# Mutating a nanobody against a Methylobacteriaceae sulfatase-modifying factor enzyme domain-containing protein

The target was a sulfatase-modifying factor enzyme domain-containing protein from Methylobacteriaceae, or possibly one domain of it.

Target sequence: MQNYNVFCFRSIEGLCCAVPESRAVPPFLGSGRWAFGGKLGATGDAPRDFDDRAAETAVRFNGFYLFQTMDSRFH

Starting nanobody (VHH), numbered sequentially: QLQLVESGGGLVQAGGSMRLSCAASGTISNMILGWHRQAPGKQRELVAKINGDGIAYDDSVKGRFTISRDNTKNTVYLQMNSLKVEDTAVYYCAALTVTPDPERYWGQGTQVTVSS

Folding the sequences together gives this model.
């Protein structure tokens, strides 16, 4: 799994956006509706519901990966 | 635009069961769905949420409540078992679009009253 900066939508629903550290931050994340929530990529720290293959595909096509997580770090 | 209407609330004795329904006016297949509740004098709190196959519950309801959905009926459910007096609250259905510009929708709420 590569390293991601994770941004969370300002709500309690756990909607997050992972952006690879090597990629530009999409402009929508600067809208004030999203906040930096932390980083992922350290061995073994990803939420169980983080699908690495889906993330790789989404980043390839869109430059970011939108996902929901139940991990309390991102709420 | 998207309308959510809760139903199924009412009065129930402690230890009893109740099923809440939330009918959506449109497709819910790509949304984060949830049930929240607000007891008198308290802040609204998340009870359960569902996004795709991911489901989570507040610790106070784990093992007693089950969230589910039927995308063909655009309906979200909350099955509540082993009800306690402290579960008394107005229960709200919520939906959040999974897009770069998310929109949040709330229902009007349905009252659940658990008597001892």
């Amino acid at each position: 799994m590569q390293n991601y900066n994770v941004f969370c939508f300002r709500s309690i629903e756990g909607l997050c956006c992972a952006v690879p550290e090597s990629r530009a931050v999409p402009p929508f994340l600067g809208s004030g509706r999203w906040a930096f929530g932390g980083k992922l990529g350290a061995t073994g720290d990803a939420p169980r519901d983080f699908d690495d293959r889906a993330a790789e595909t989404a980043v390839r096509f869109n430059g970011f990966y939108l996902f929901q997580t139940m991990d309390s770090r991102f709420h | 635009q998207l309308q959510l209407v809760e139903s199924g609330g009412g009065l129930v004795q402690a230890g009893g069961s109740m099923r809440l329904s939330c009918a959506a006016s449109g497709t819910i297949s790509n949304m984060i769905l949830g049930w929240h509740r607000q007891a008198p004098g308290k802040q609204r709190e998340l009870v359960a949420k569902i996004n795709g196959d991911g489901i989570a519950y507040d610790d106070s309801v784990k093992g007693r409540f089950t969230i589910s959905r039927d995308n063909t009926k655009n309906t979200v459910y909350l099955q509540m078992n082993s009800l306690k007096v402290e579960d008394t609250a107005v229960y709200y259905c919520a939906a959040l679009t999974v897009t770069p510009d998310p929109e949040r929708y709330w229902g009007q709420g349905t009252q659940v009253t658990v008597s001892s």

Nothing was measured in the lab, so all structures and effects on binding below are computer predictions.

## Trial 1: P100L

The nanobody's P100, in CDR3, rested against target F28, F64 and L66 and made a backbone hydrogen bond to W34. Changing it to leucine was expected to hurt. The mutant could not be placed reliably on the target. Leucine is also hydrophobic, so the loss probably came from giving up proline's compact shape or its restraint on the loop.

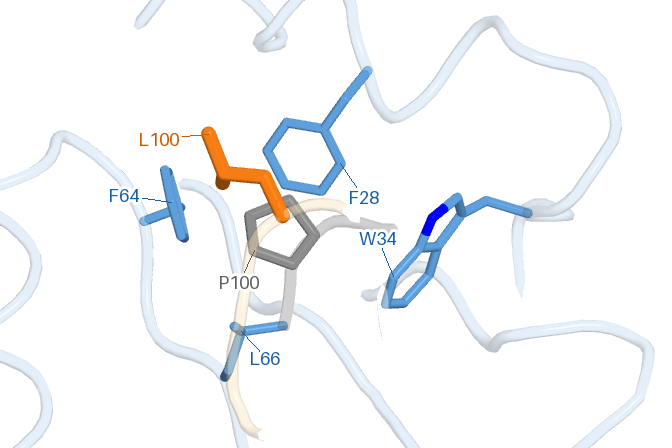
P100L beside target F28, W34, F64 and L66, with the old side chain in gray, the new one in orange and the target's residues in blue. Here and below, any dashes link polar atoms that lie close in one sampled model; the text follows the consensus of the predictions, so the two can differ.

## Trial 2: R104G

Further along CDR3, R104 formed a salt bridge with target E13. Glycine here was expected to hurt badly, and no trustworthy model of the complex emerged. The mutation removed a whole side chain and made the backbone more flexible, either of which could have been responsible.

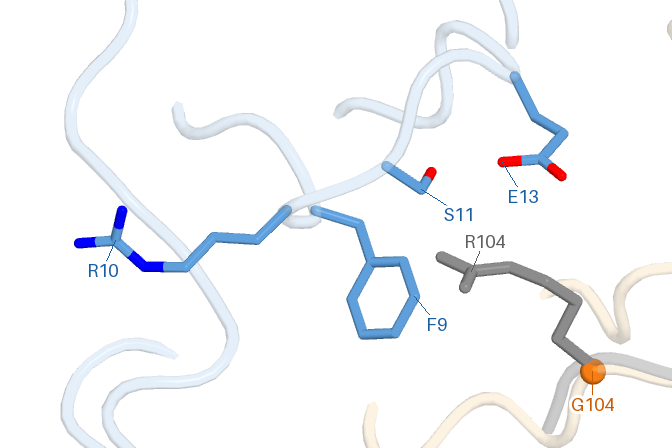
R104G overlaid on the parent's pose, near target F9, R10, S11 and E13.

## Trial 3: D101E

D101 in CDR3 paired its negative charge with target R33. The switch to glutamate was expected to hurt a great deal, and it left the binding mode uncertain. Since the charge was unchanged, the extra methylene may have misplaced the carboxylate or disturbed a loop shape that aspartate supported.

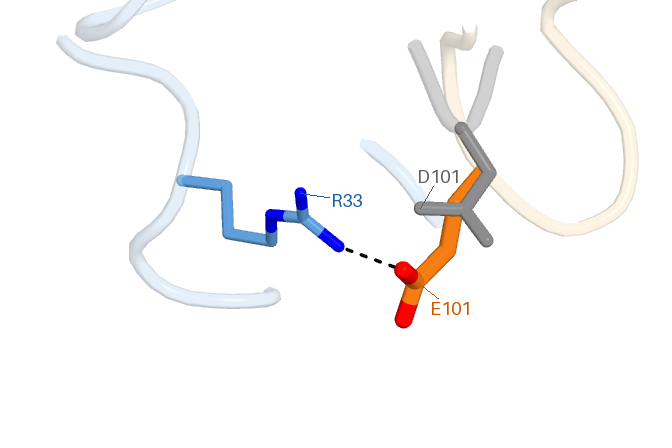
D101E next to target R33.

## Trial 4: P102E

Another CDR3 proline, P102, lay against target F9, L15 and W34, with a backbone hydrogen bond to R33. Putting glutamate there was expected to hurt severely. No dependable pose was available to inspect, but burying a charge among hydrophobic residues is usually costly, and the loop also lost a rigid ring.

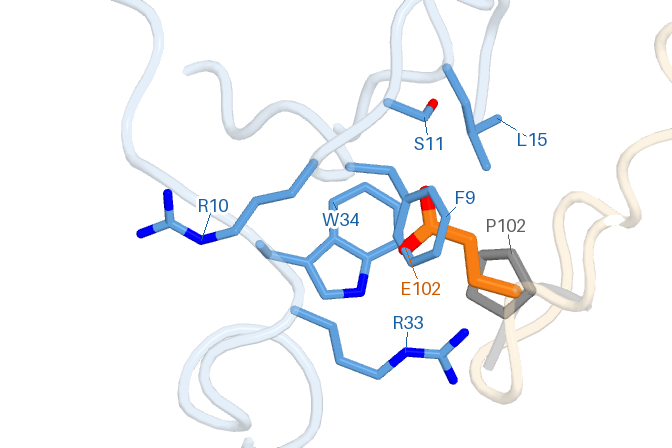
P102E superimposed on the parent's pose, among target F9, R10, S11, L15, R33 and W34.

## Trial 5: G54S

With the starting nanobody still the parent, G54 in CDR2, which only grazed target M70, was changed to serine. This was expected to help, and the mutant became the new parent.

S54 sat against target D51, and the nanobody shifted on the target. Its V98 met target L66 and its R104 met target I12, while I32 and L96 left target E13 and L96 also left target F9. A small polar side chain plausibly suited this acidic target loop, though its local effect could not be separated from the wider rearrangement.

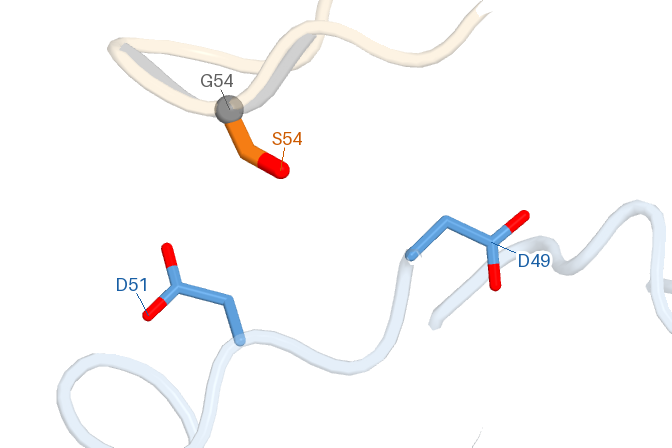
G54S near target D49 and D51, with the earlier nanobody overlaid on the new pose.

## Trial 6: T99R

T99 in CDR3 made only glancing contact with target W34 and L66. Arginine in its place was expected to hurt greatly. The mutant had no convincing pose, but a long, charged side chain may have been hard to fit beside those hydrophobic residues. A lightly contacting position is not necessarily free to vary.

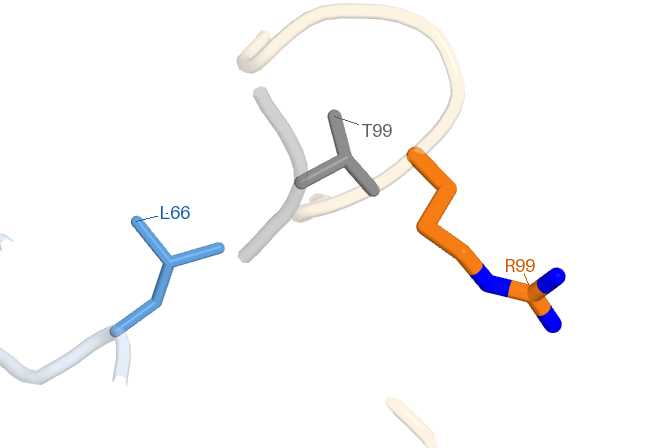
T99R placed on the parent's pose, beside target L66.

## Trial 7: D101W

In the G54S parent, CDR3's D101 still formed its salt bridge with target R33. Mutating it to tryptophan was expected to hurt heavily, and the complex could not be modelled with confidence. Tryptophan can stack against arginine, but here it removed the charge pairing and was probably too bulky as well.

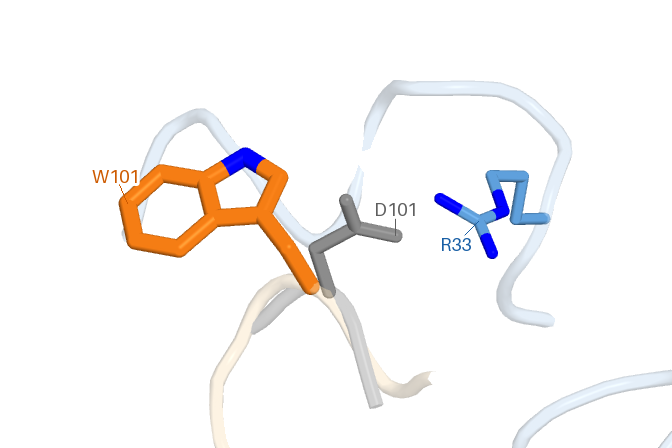
D101W alongside target R33.

## Trial 8: A56S

Following the shift in pose, A56 in CDR2 leaned on target D49. Serine at this position was expected to hurt, so alanine stayed.

S56 did form a hydrogen bond to target D49, and the nanobody's P100 picked up contact with target F64. These gains did not explain the result. One possibility is that the new bond failed to repay the cost of stripping water from both polar groups.

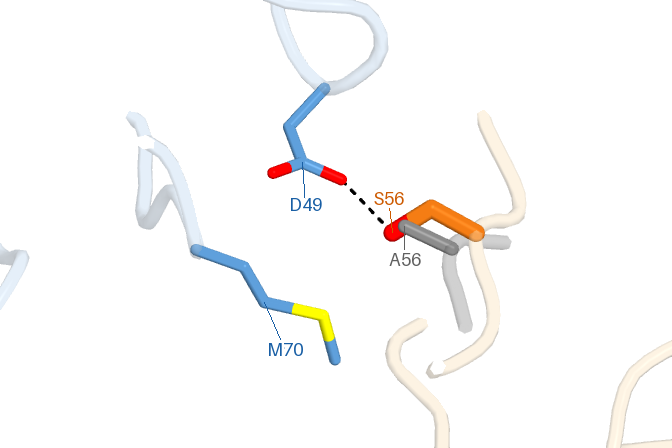
A56S with target D49 and M70.

## Trial 9: N51Q

N51 in CDR2 had hydrogen-bonded to target Q68 at the start, but had no consistent partner in the current parent. Lengthening it to glutamine was expected to help substantially, and N51Q joined G54S in the parent.

Q51 hydrogen-bonded to the backbone of target L66 and Q68 and lay against F67. The nanobody's S54 also gained a hydrogen bond to the backbone of target D49. The extra methylene probably let the amide reach a target strand that asparagine no longer could.

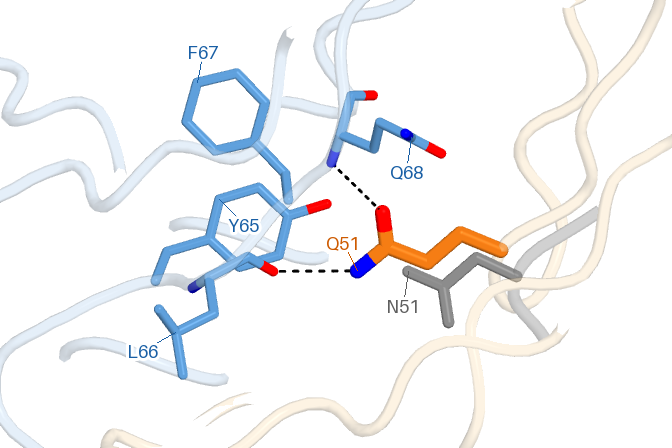
N51Q beside target Y65, L66, F67 and Q68.

## Trial 10: K49H

CDR2's K49 touched target D49 and M70 and hydrogen-bonded to the backbone of Q68. Replacing it with histidine was expected to hurt sharply.

H49 contacted all three target residues and made a hydrogen bond to D49, but the bond to the Q68 backbone was gone. Lysine's reach to that backbone may have mattered, as may its positive charge near an acidic loop. Histidine is shorter and mostly neutral.

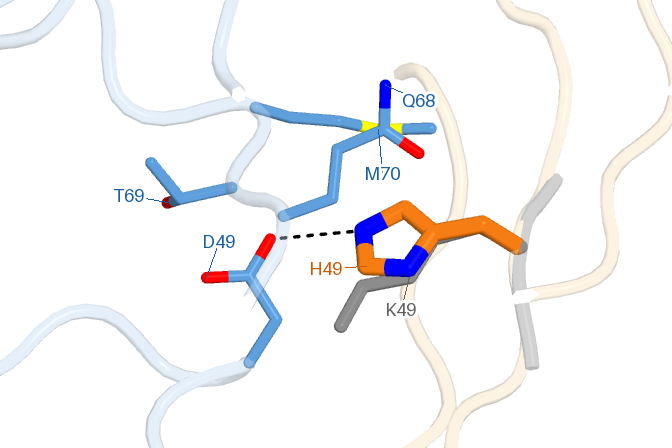
K49H among target D49, Q68, T69 and M70.

## Trial 11: Q51R

The nanobody's Q51, bonded to the backbone of target L66 and Q68 and touching F67, was changed to arginine. This was expected to make little difference, and the parent kept glutamine.

R51 retained only the bond to target L66. Elsewhere, the nanobody's K49 and L96 gained contact with target Q68, and its D59 formed a salt bridge with target R48. Against that, its I32 lost target F67 and its S54 lost the backbone bond to target D49. The gains and losses may have roughly cancelled.

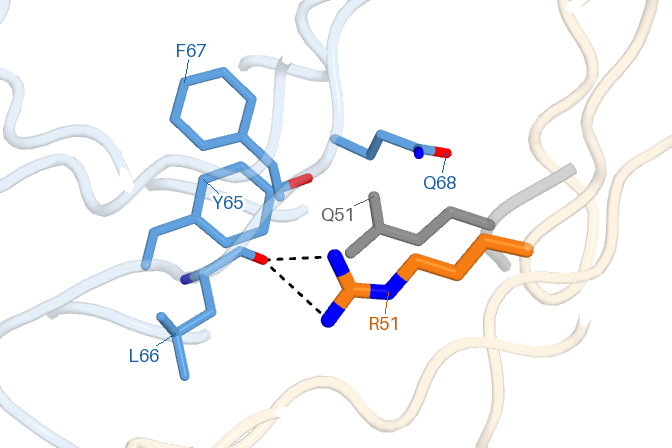
Q51R next to target Y65, L66, F67 and Q68.

## Trial 12: D101L

Here D101, the CDR3 partner of target R33, became leucine. The mutation was expected to hurt. L101 merely brushed R33, with no salt bridge possible.

Leucine branches at the same carbon as aspartate, which might be why its setback was milder than those of glutamate and tryptophan, although each had a different parent. Together, the three suggested that both shape and charge counted.

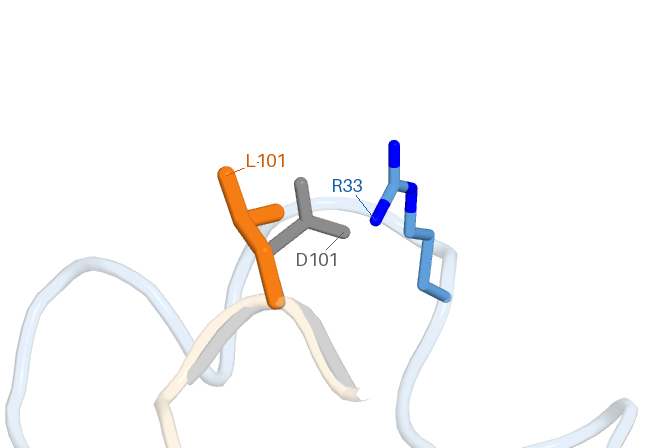
D101L near target R33.

## Trial 13: L96I

L96 in CDR3 sat against target I12 and L15. Its isomer isoleucine was expected to help, and L96I was carried forward with G54S and N51Q.

I96 touched the same two residues. The nanobody's L46 gained contact with target Q68 and its S54 with target D51, while its K49 lost target D49 and its Q51 lost both target F67 and the Q68 backbone bond. These exchanges offered no clear explanation. Branching closer to the backbone may have improved the fit or steadied the base of CDR3.

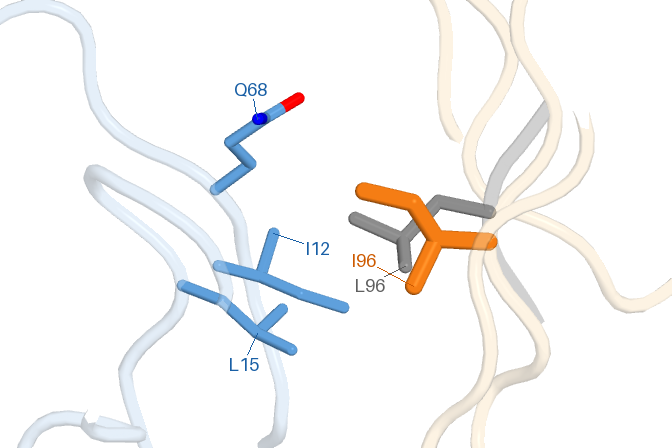
L96I with target I12, L15 and Q68.

## Trial 14: P102Q

In the new parent, CDR3's P102 still nestled against target F9, L15 and W34. Glutamine there was expected to hurt badly.

Q102 kept those neighbours, but the adjacent D101 lost its salt bridge to target R33. In CDR2, K49 regained target D49, Q51 regained target F67, and S54 traded contact with target D51 for a bond to the D49 backbone. With both glutamine and glutamate faring poorly, charge alone seemed an unlikely cause. Proline probably supplied a nonpolar surface while holding D101 in position.

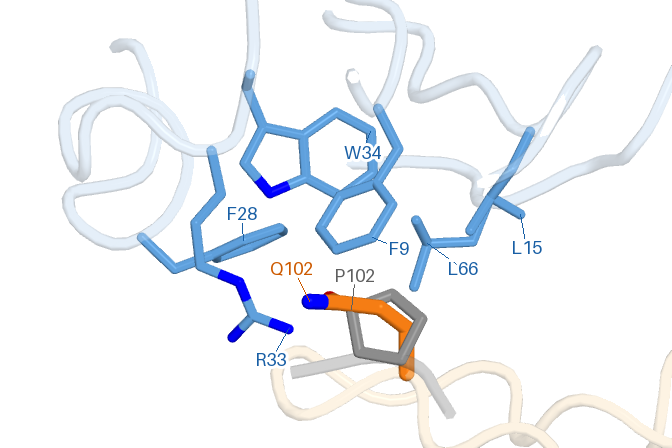
P102Q among target F9, L15, F28, R33, W34 and L66.

## Trial 15: Q51R

Arginine was tried again at CDR2 position 51, now in the parent carrying L96I, where Q51 bonded only to the backbone of target L66. This time it was expected to hurt.

R51 preserved that bond and added contact with target Y65, so the contacts did not account for the decline. A mutation that was neutral in one parent did not stay neutral in a nearly identical one.

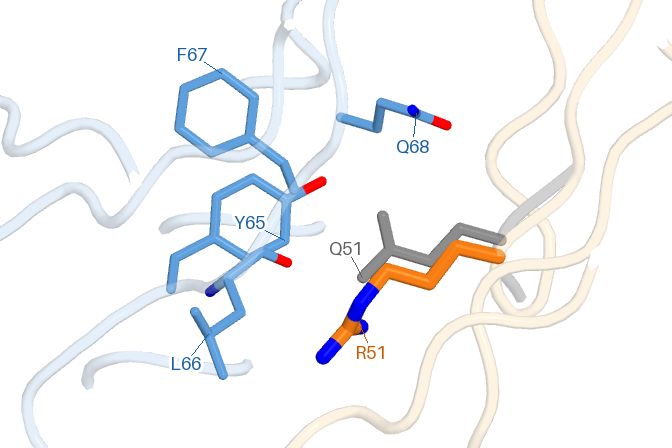
Q51R in the L96I background, beside target Y65, L66, F67 and Q68.

## Trial 16: R104Q

By now, R104 in CDR3 rested on target I12 and no longer paired with target E13. Glutamine was expected neither to help nor to hurt appreciably, so the parent kept arginine.

Q104 made the same contact with I12, suggesting that a positive charge was dispensable in this pose. Glycine had been tested in the earlier pose and removed the side chain altogether, which may explain the contrast.

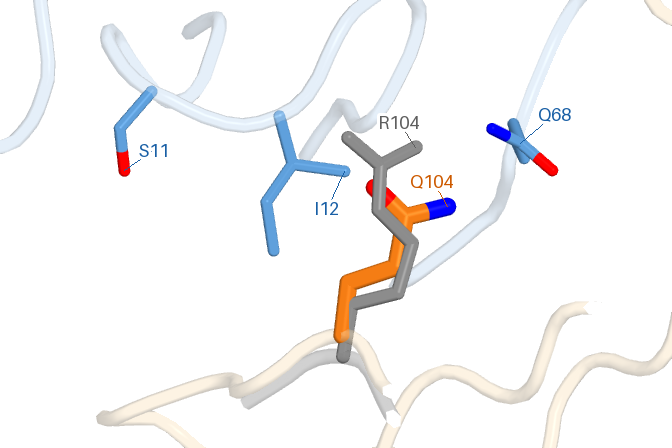
R104Q near target S11, I12 and Q68.

## The final design and what this target wants

The best design carried G54S, N51Q and L96I. It was predicted to be a far better binder than the starting nanobody, and its interface was modelled with confidence.

Final sequence: QLQLVESGGGLVQAGGSMRLSCAASGTISNMILGWHRQAPGKQRELVAKIQGDSIAYDDSVKGRFTISRDNTKNTVYLQMNSLKVEDTAVYYCAAITVTPDPERYWGQGTQVTVSS

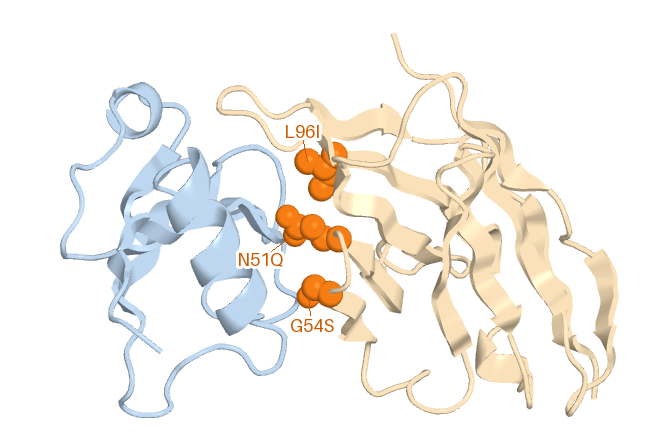
The whole final complex, with the target in pale blue, the nanobody in pale orange and the side chains of G54S, N51Q and L96I as orange spheres.

In CDR3, the predictions favored compact nonpolar side chains against the target's hydrophobic surface: I96 on target I12 and L15, P100 on target F28, and P102 on target F9, L15 and W34. Between the prolines, they favored a short acid, D101, paired with target R33. Position 104 accepted either arginine or glutamine against target I12.

In CDR2, they favored polar side chains long enough to reach the target's backbone, with K49 bonding to target Q68 and Q51 to target L66. Small residues suited the acidic loop, where S54 hydrogen-bonded to target D51 and A56 rested on target D49.

The nanobody's I32, L46 and V98 added contacts along target L66 to M70, and its K62 sat close to the like-charged target R48. None of these was mutated, so their preferences remained untested.

The predictions argued against replacing either CDR3 proline or D101, and against histidine at 49, serine at 56, arginine at 99 and glycine at 104. Arginine at 51 was neutral at best. Overall, they favored precise side-chain length and shape over simply keeping a charge or adding a contact.